How does a protein grip a surface where oily side chains, exposed loop backbone and acidic groups lie side by side? Each calls for different chemistry, and any polar group that gets covered gives up water and needs a new partner. That is the problem facing a nanobody at this site on the small ribosomal subunit protein uS19.

Target sequence: MARSLKKGPFVDGHLMTKIEKLNETDKKQVVKTWSRRSTIFPQFIGHTIAVYDGRKHVPVFISEDMVGHKLGEFAPTRTYKGHASDDKKTRR

Starting nanobody: QLQLVETGGGLVKPGGSLRLSCVVSGFTFSKSVMAWVRQAPGKELEWVSTIFVSVGVTYYEDSVRGRFTISTDNAKNTLYLQMSSLKPEDTAVYYCARRVFSRSRGEFVYDPWGQGTQVTVSS

A model of the two together, with the target as the first chain:
């Protein structure tokens, strides 16, 4: 039954439909979304998606290595670490 | 022509292990989203696991998390499901399938999928 097959990584159907239409017409225009929980699918590669961060839509260019992550990971909400400081000690 | 061939099923005792294989041809495996689904006798199809082949990111249904591992060998166009700590409720026909978005339906569908391989967990 098709319904039992809908589980798995989430994507907003409207977002996916917009991306599929742009791929079909070979157009590159920025796609707005509020769906921070959507998973980045291979169809997204090469598009710029403006992801809502609680204040504005932040443009995020989608590369191959981002596939499988959630869009919200690349449009962080406002946090303390807003400066260019490398303060996490993750450089090693 | 798109083709998925599952192998590796069989009879195993509870607590045992099996490794299922699925050989893929007819589409670009390395850029696909692949899944295992299963159907127990008289039951509806159940999603088991998904892998984004290009990046190796995996997802599991809750009842199999920690017991099953989905993986790939891209050089051989092969999808795997390593199953361990098998239980009688894991008894089913296991299918590998490609997950694609259907614009006409507005939802993901599995297309294609194979004929399946039987896994039976019984004393």
């Amino acid at each position: 039954m098709a319904r039992s097959l809908k589980k798995g990584p989430f994507v907003d159907g409207h977002l996916m439909t917009k991306i599929e239409k742009l791929n079909e017409t070979d157009k590159k225009q920025v796609v707005k979304t509020w769906s921070r929980r959507s998973t980045i699918f291979p169809q997204f590669i090469g598009h710029t998606i403006a992801v809502y961060d609680g204040r504005k839509h932040v443009p995020v260019f989608i590369s191959e290595d981002m596939v499988g992550h959630k869009l919200g990971e690349f449009a962080p909400t406002r946090t303390y670490k807003g400066h260019a400081s490398d303060d996490k000690k993750t450089r090693r | 022509q798109l083709q998925l061939v599952e192998t590796g099923g069989g009879l195993v005792k509870p607590g045992g292990s099996l490794r299922l294989s699925c050989v893929v041809s007819g589409f670009t495996f390395s850029k696909s989203v692949m899944a295992w689904v299963r159907q127990a006798p008289g039951k509806e199809l159940e999603w088991v696991s998904t892998i984004f082949v290009s990046v190796g990111v995996t997802y599991y249904e809750d009842s199999v998390r920690g017991r099953f591992t989905i993986s790939t060998d891209n050089a051989k166009n092969t999808l795997y499901l390593q199953m361990s700590s098998l239980k009688p409720e894991d008894t089913a026909v296991y299918y590998c399938a490609r997950r694609v978005f259907s614009r006409s339906r507005g939802e993901f569908v599995y297309d294609p999928w194979g004929q399946g391989t039987q896994v039976t967990v019984s004393s």

Residues are numbered sequentially along each chain, not by an antibody scheme, and the nanobody's binding loops are called CDR1, CDR2 and CDR3. All structures and binding effects here come from computation, not experiment. Each swap is made in the working design, the best nanobody so far.

What does F101Y, which adds a hydroxyl to a CDR3 ring, do? It leaves predicted binding about the same. The binder's Phe101 lies against Met16, Thr17 and Glu20 on a target helix. Tyrosine keeps those neighbors and adds hydrogen bonds to the target's Thr17 and Gly13 backbone, which may only repay the cost of taking the hydroxyl out of water. The swap is not kept.

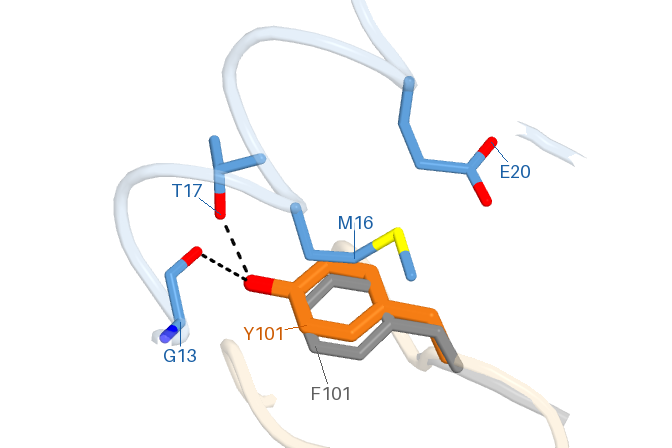
F101Y beside Gly13, Met16, Thr17 and Glu20, with the old side chain gray, the new one orange and target residues blue. Here and below, any dashes link polar atoms that lie close in one sampled model; a bond that most other predictions lack is treated as absent in the text.

How does R99Y, also in CDR3, fare? Predicted binding hardly moves. The binder's Arg99 touches the target's Gly8 and Pro9 and hydrogen-bonds to the Pro9 backbone, whereas tyrosine meets the target's Phe41 instead. One set of interactions seems to be worth about as much as the other, and Arg99 stays.

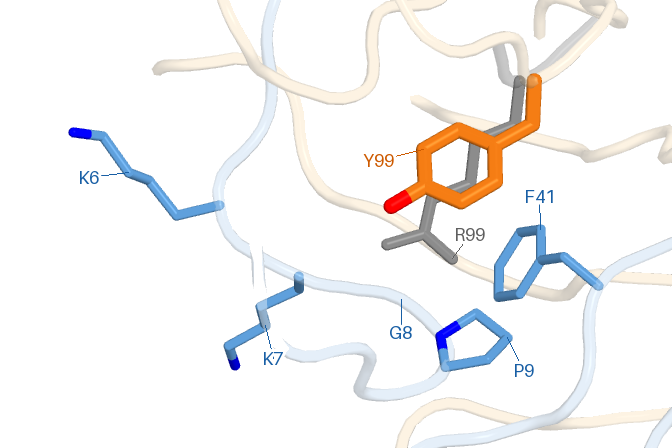
R99Y near the target's Gly8, Pro9 and Phe41.

What happens with Y59E/F108Y, which changes CDR2 and CDR3 together? The pair is predicted to diminish binding and is dropped. In the working design, Tyr59 rests on the target's Pro9 and hydrogen-bonds to its Gly68 backbone, while Phe108 covers the target's Val11, Met16 and Phe41. The new design cannot be placed reliably on the target. Both swaps bring polarity to nonpolar contacts, but neither can be blamed alone.

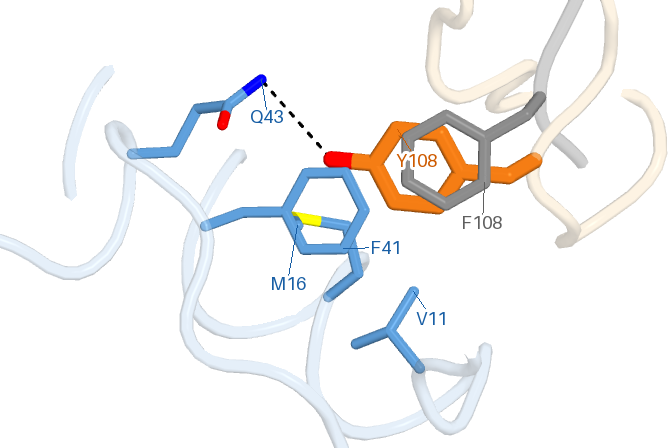
F108Y among the target's Val11, Met16, Phe41 and Gln43.

Does V55T, which trades a methyl for a hydroxyl in CDR2, make a difference? It is predicted to boost binding greatly. The binder's Val55 touches only the target's Val67. Threonine preserves that contact, reaches the target's Asp65 and hydrogen-bonds to the Val67 backbone. The likely advantage is that it satisfies an exposed backbone group while keeping nearly the same shape. This becomes the working design.

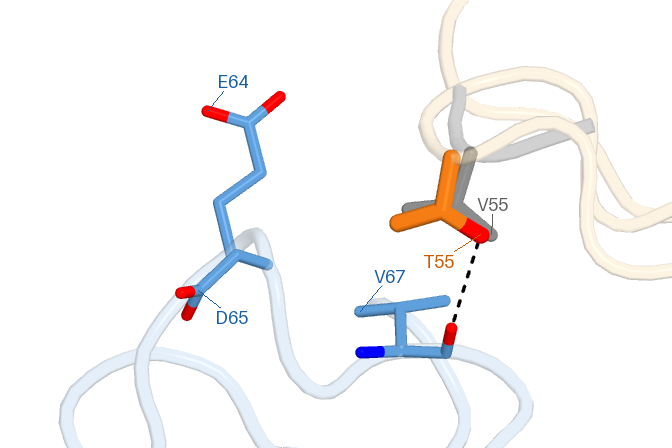
V55T next to the target's Glu64, Asp65 and Val67.

What comes of F101W/R103L, two swaps in CDR3? Together they are predicted to boost binding, and both are carried forward. The binder's Phe101 has been lying against the target's Gly13, Met16 and Thr17; tryptophan covers Val11, Gly13 and Met16. The binder's Arg103 forms salt bridges with the target's Glu20 and Glu24, which leucine gives up while touching Thr17 and Glu20. Broader nonpolar coverage may outweigh the lost charge pairs, though this design cannot separate the two swaps.

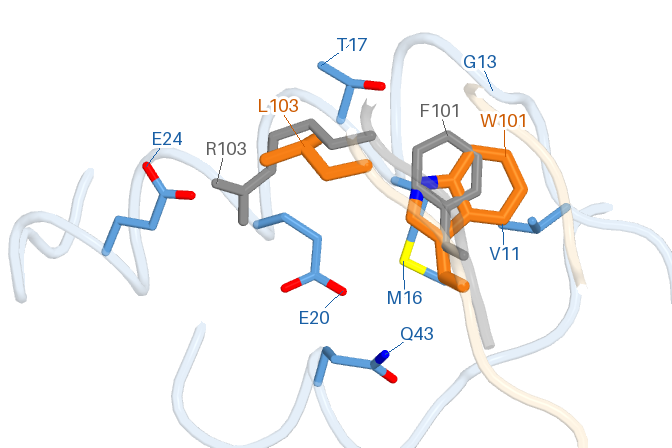
F101W/R103L with the target's Val11, Gly13, Met16, Thr17, Glu20 and Glu24.

What about V33Y/S54L, which enlarges side chains in CDR1 and CDR2? This design is predicted to diminish binding sharply. The binder's Val33 touches the target's Phe41 and Pro42, while tyrosine shifts to Pro9 and Phe41. The binder's Ser54 only grazes the target's Glu64 and Val67, and leucine settles against the charged Glu64. Nearby, the binder's Thr50, Val57 and Tyr59 each lose a contact, suggesting that the added bulk disturbs the fit of CDR2. Neither swap is kept.

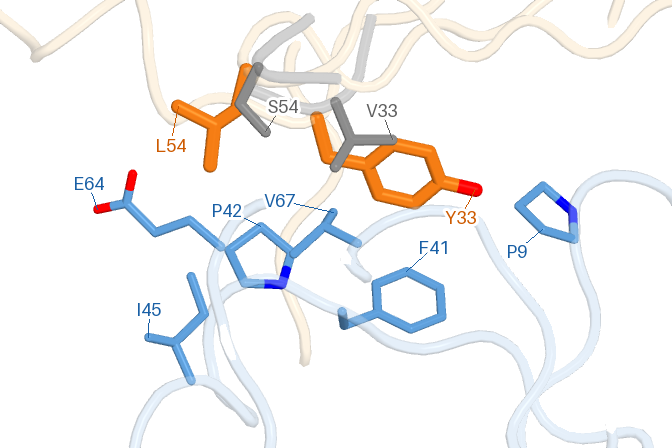
V33Y/S54L near the target's Pro9, Phe41, Pro42, Glu64 and Val67.

How does the complex respond to F52H in CDR2? Predicted binding diminishes steeply, so phenylalanine stays. The binder's Phe52 nestles among the target's Pro9, Thr39, Phe41, Val67 and Gly68, bridging stretches that are far apart in sequence. With histidine, no trustworthy arrangement of the complex emerges. A smaller, more polar ring is probably a poor match for this largely nonpolar spot.

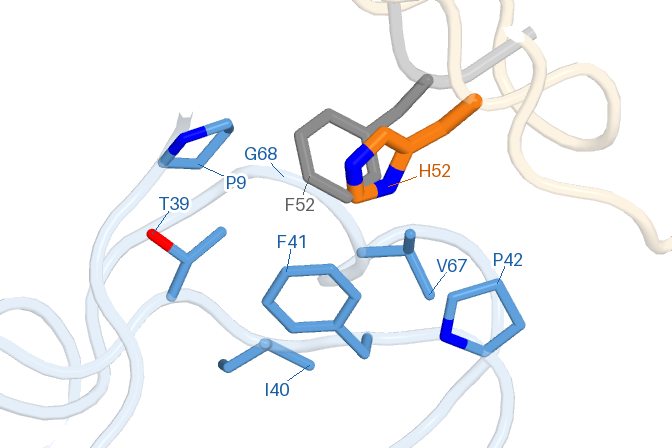
F52H among the target's Pro9, Thr39, Phe41, Val67 and Gly68.

What follows from F108L, which removes a CDR3 ring? The swap is predicted to boost binding and joins the working design. Leucine retains the phenylalanine's contacts with the target's Val11 and Phe41 but lets go of Met16. Meanwhile the binder's Arg99 gains a hydrogen bond to the target's Leu5 backbone, the binder's Trp101 reaches the target's Glu20, and a few other contacts disappear. A smaller nonpolar side chain may let the surrounding loop settle more comfortably.

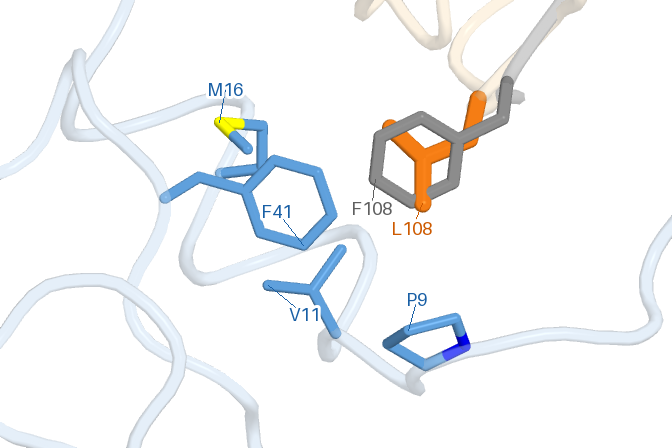
F108L beside the target's Pro9, Val11, Met16 and Phe41.

What is the effect of V57N, which puts an amide into CDR2? It is predicted to diminish binding. The binder's Val57 lies against the target's Gly68 and His69. Asparagine keeps Gly68 and hydrogen-bonds to the target's Val67 backbone, but loses His69. The new bond apparently does not pay for the lost contact and the water stripped from the amide, so Val57 remains.

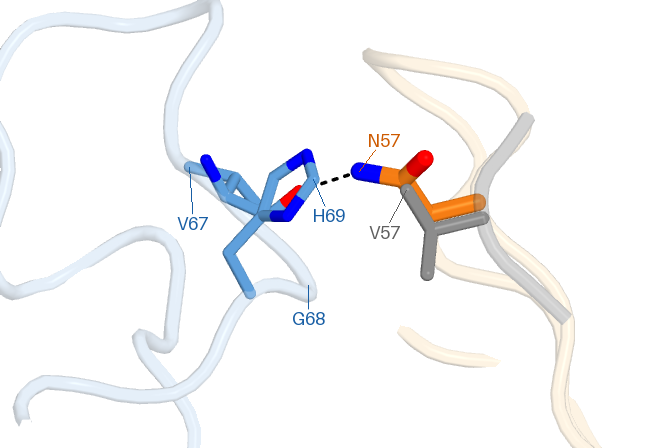
V57N alongside the target's Val67, Gly68 and His69.

Where does W101N in CDR3 lead? Binding is predicted to diminish greatly, and the swap is discarded. The binder's Trp101 now spans the target's Gly13, Met16 and Glu20. Asparagine still meets Met16 and Glu20, even hydrogen-bonding to the latter, but no longer reaches Gly13. A small polar group seems unable to replace a broad ring laid against this helix.

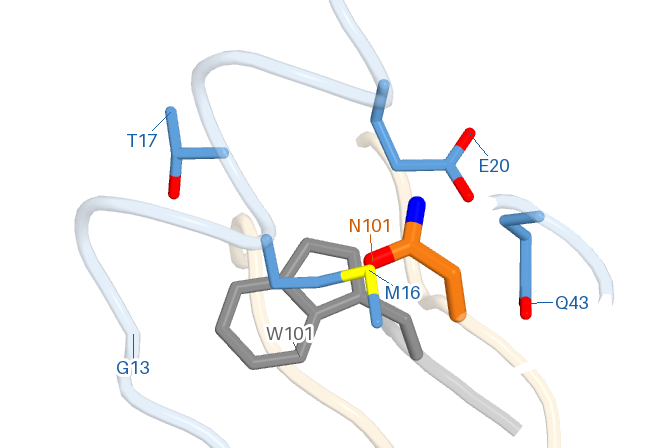
W101N facing the target's Gly13, Met16, Thr17 and Glu20.

Does L108I, which moves a branch in a CDR3 side chain, matter? It does, and is predicted to diminish binding. Both isomers touch the target's Val11 and Phe41, so their direct contacts do not explain the difference. The hydrogen bond from the binder's Arg99 moves from the target's Leu5 backbone to that of Lys7, hinting that branching closer to the main chain rearranges the loop. Leucine is retained.

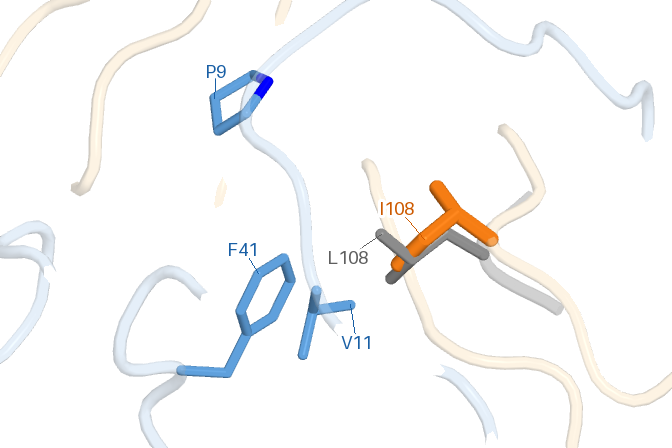
L108I next to the target's Pro9, Val11 and Phe41.

What if L103R restores the original arginine in CDR3? Predicted binding is essentially unchanged, and the working design keeps leucine. The binder's Leu103 by now only brushes the target's Glu20 and Glu24. Arginine recovers a salt bridge with Glu24, which may be worth little where water competes for both charges. This also suggests that tryptophan supplies most of the predicted gain from F101W/R103L.

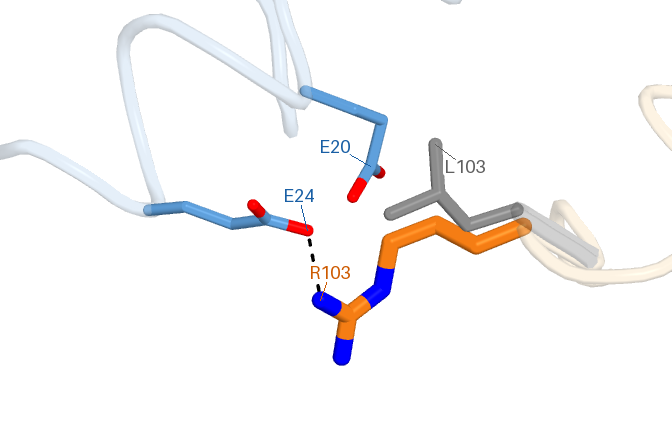
L103R opposite the target's Glu20 and Glu24.

How does W101L, an aromatic-to-aliphatic swap in CDR3, turn out? It is predicted to diminish binding, so tryptophan stays. Like asparagine, leucine touches the target's Met16 and Glu20 but misses Gly13, although its penalty is milder. Taken together, the designs at this position suggest that nonpolar character helps and that a wide, flat surface helps further.

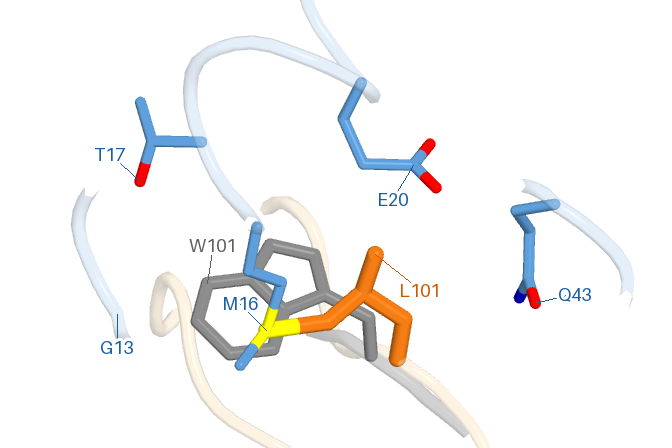
W101L by the target's Gly13, Met16, Thr17 and Glu20.

What does F52T do in CDR2? This swap is predicted to diminish binding severely and is set aside. The modelled complex is too uncertain to assign contacts to threonine, but so short a side chain is unlikely to span the target's Pro9, Thr39, Phe41, Val67 and Gly68 as phenylalanine does. As with histidine, the loss of a large nonpolar ring is the plausible cause.

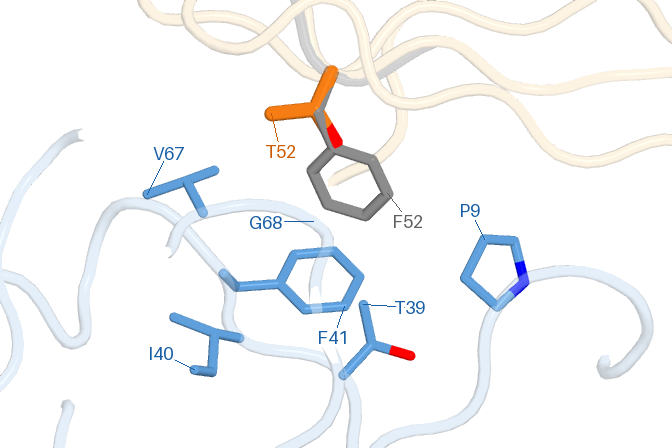
F52T laid onto the earlier design's pose, among the target's Pro9, Thr39, Phe41, Val67 and Gly68.

Does R99Y behave differently now that its CDR3 neighbors have changed? Predicted binding again holds about level. Here the binder's Arg99 hydrogen-bonds to the target's Leu5 backbone, whereas tyrosine bonds to the target's Pro9 backbone and leans on Pro9 and Phe41. It looks like another even trade, and arginine stays.

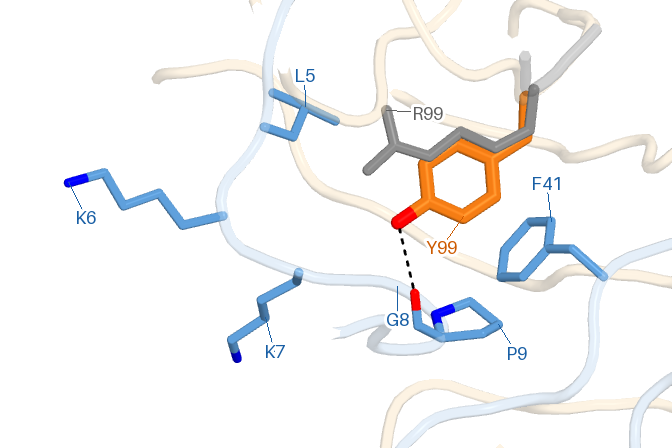
R99Y with the target's Leu5, Pro9 and Phe41.

And what of R105H in CDR3? It is predicted to leave binding much as it is. The binder's Arg105 only skims the target's Ala2 and Ser4, and histidine finds no lasting partner, so there is probably little to lose. The swap is not adopted.

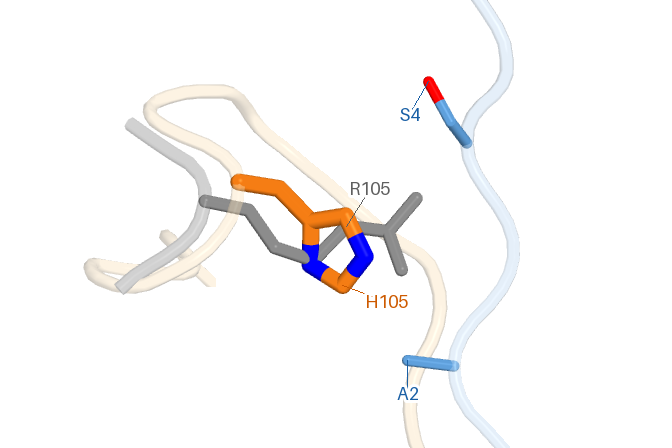
R105H near the target's Ala2 and Ser4.

The best design overall carries V55T/F101W/R103L/F108L. These swaps together are predicted to boost binding greatly over the starting nanobody, and the interface is modelled with confidence.

Final nanobody: QLQLVETGGGLVKPGGSLRLSCVVSGFTFSKSVMAWVRQAPGKELEWVSTIFVSTGVTYYEDSVRGRFTISTDNAKNTLYLQMSSLKPEDTAVYYCARRVWSLSRGELVYDPWGQGTQVTVSS

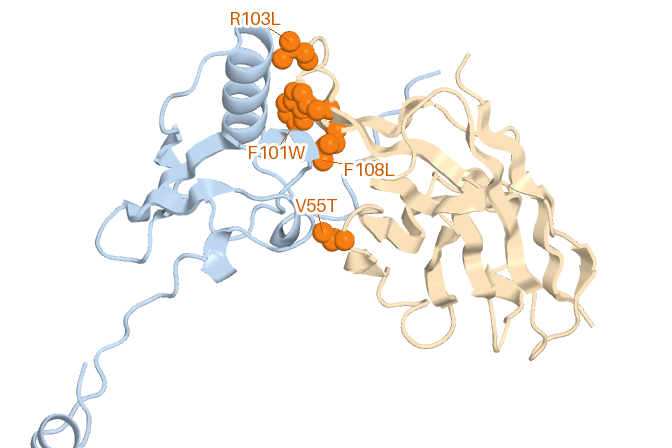
The whole final complex, with the target pale blue, the binder pale orange and the side chains that differ from the start as orange spheres.

What, then, does this target want? In CDR2, the predictions favor phenylalanine at 52, bridging the target's Pro9, Phe41 and Val67, supported by threonine at 55 to bond with the Val67 backbone and a compact nonpolar valine at 57. In CDR3, they favor a broad tryptophan at 101 against the target helix bearing Gly13 and Met16, and leucine at 108, ahead of phenylalanine or isoleucine, on the target's Val11 and Phe41. The binder's Tyr59 and its small residues at 33 and 54 look worth keeping, although that evidence comes only from paired swaps. Binder positions 99, 103 and 105 tolerate the alternatives tried.

The predictions argue against smaller or more polar side chains at binder position 52, giving up the ring at 101, and enlarging 33 and 54 together. An extra hydrogen bond or salt bridge is no guarantee of improvement: it is best sought where, as with the binder's Thr55, the existing shape and contacts survive.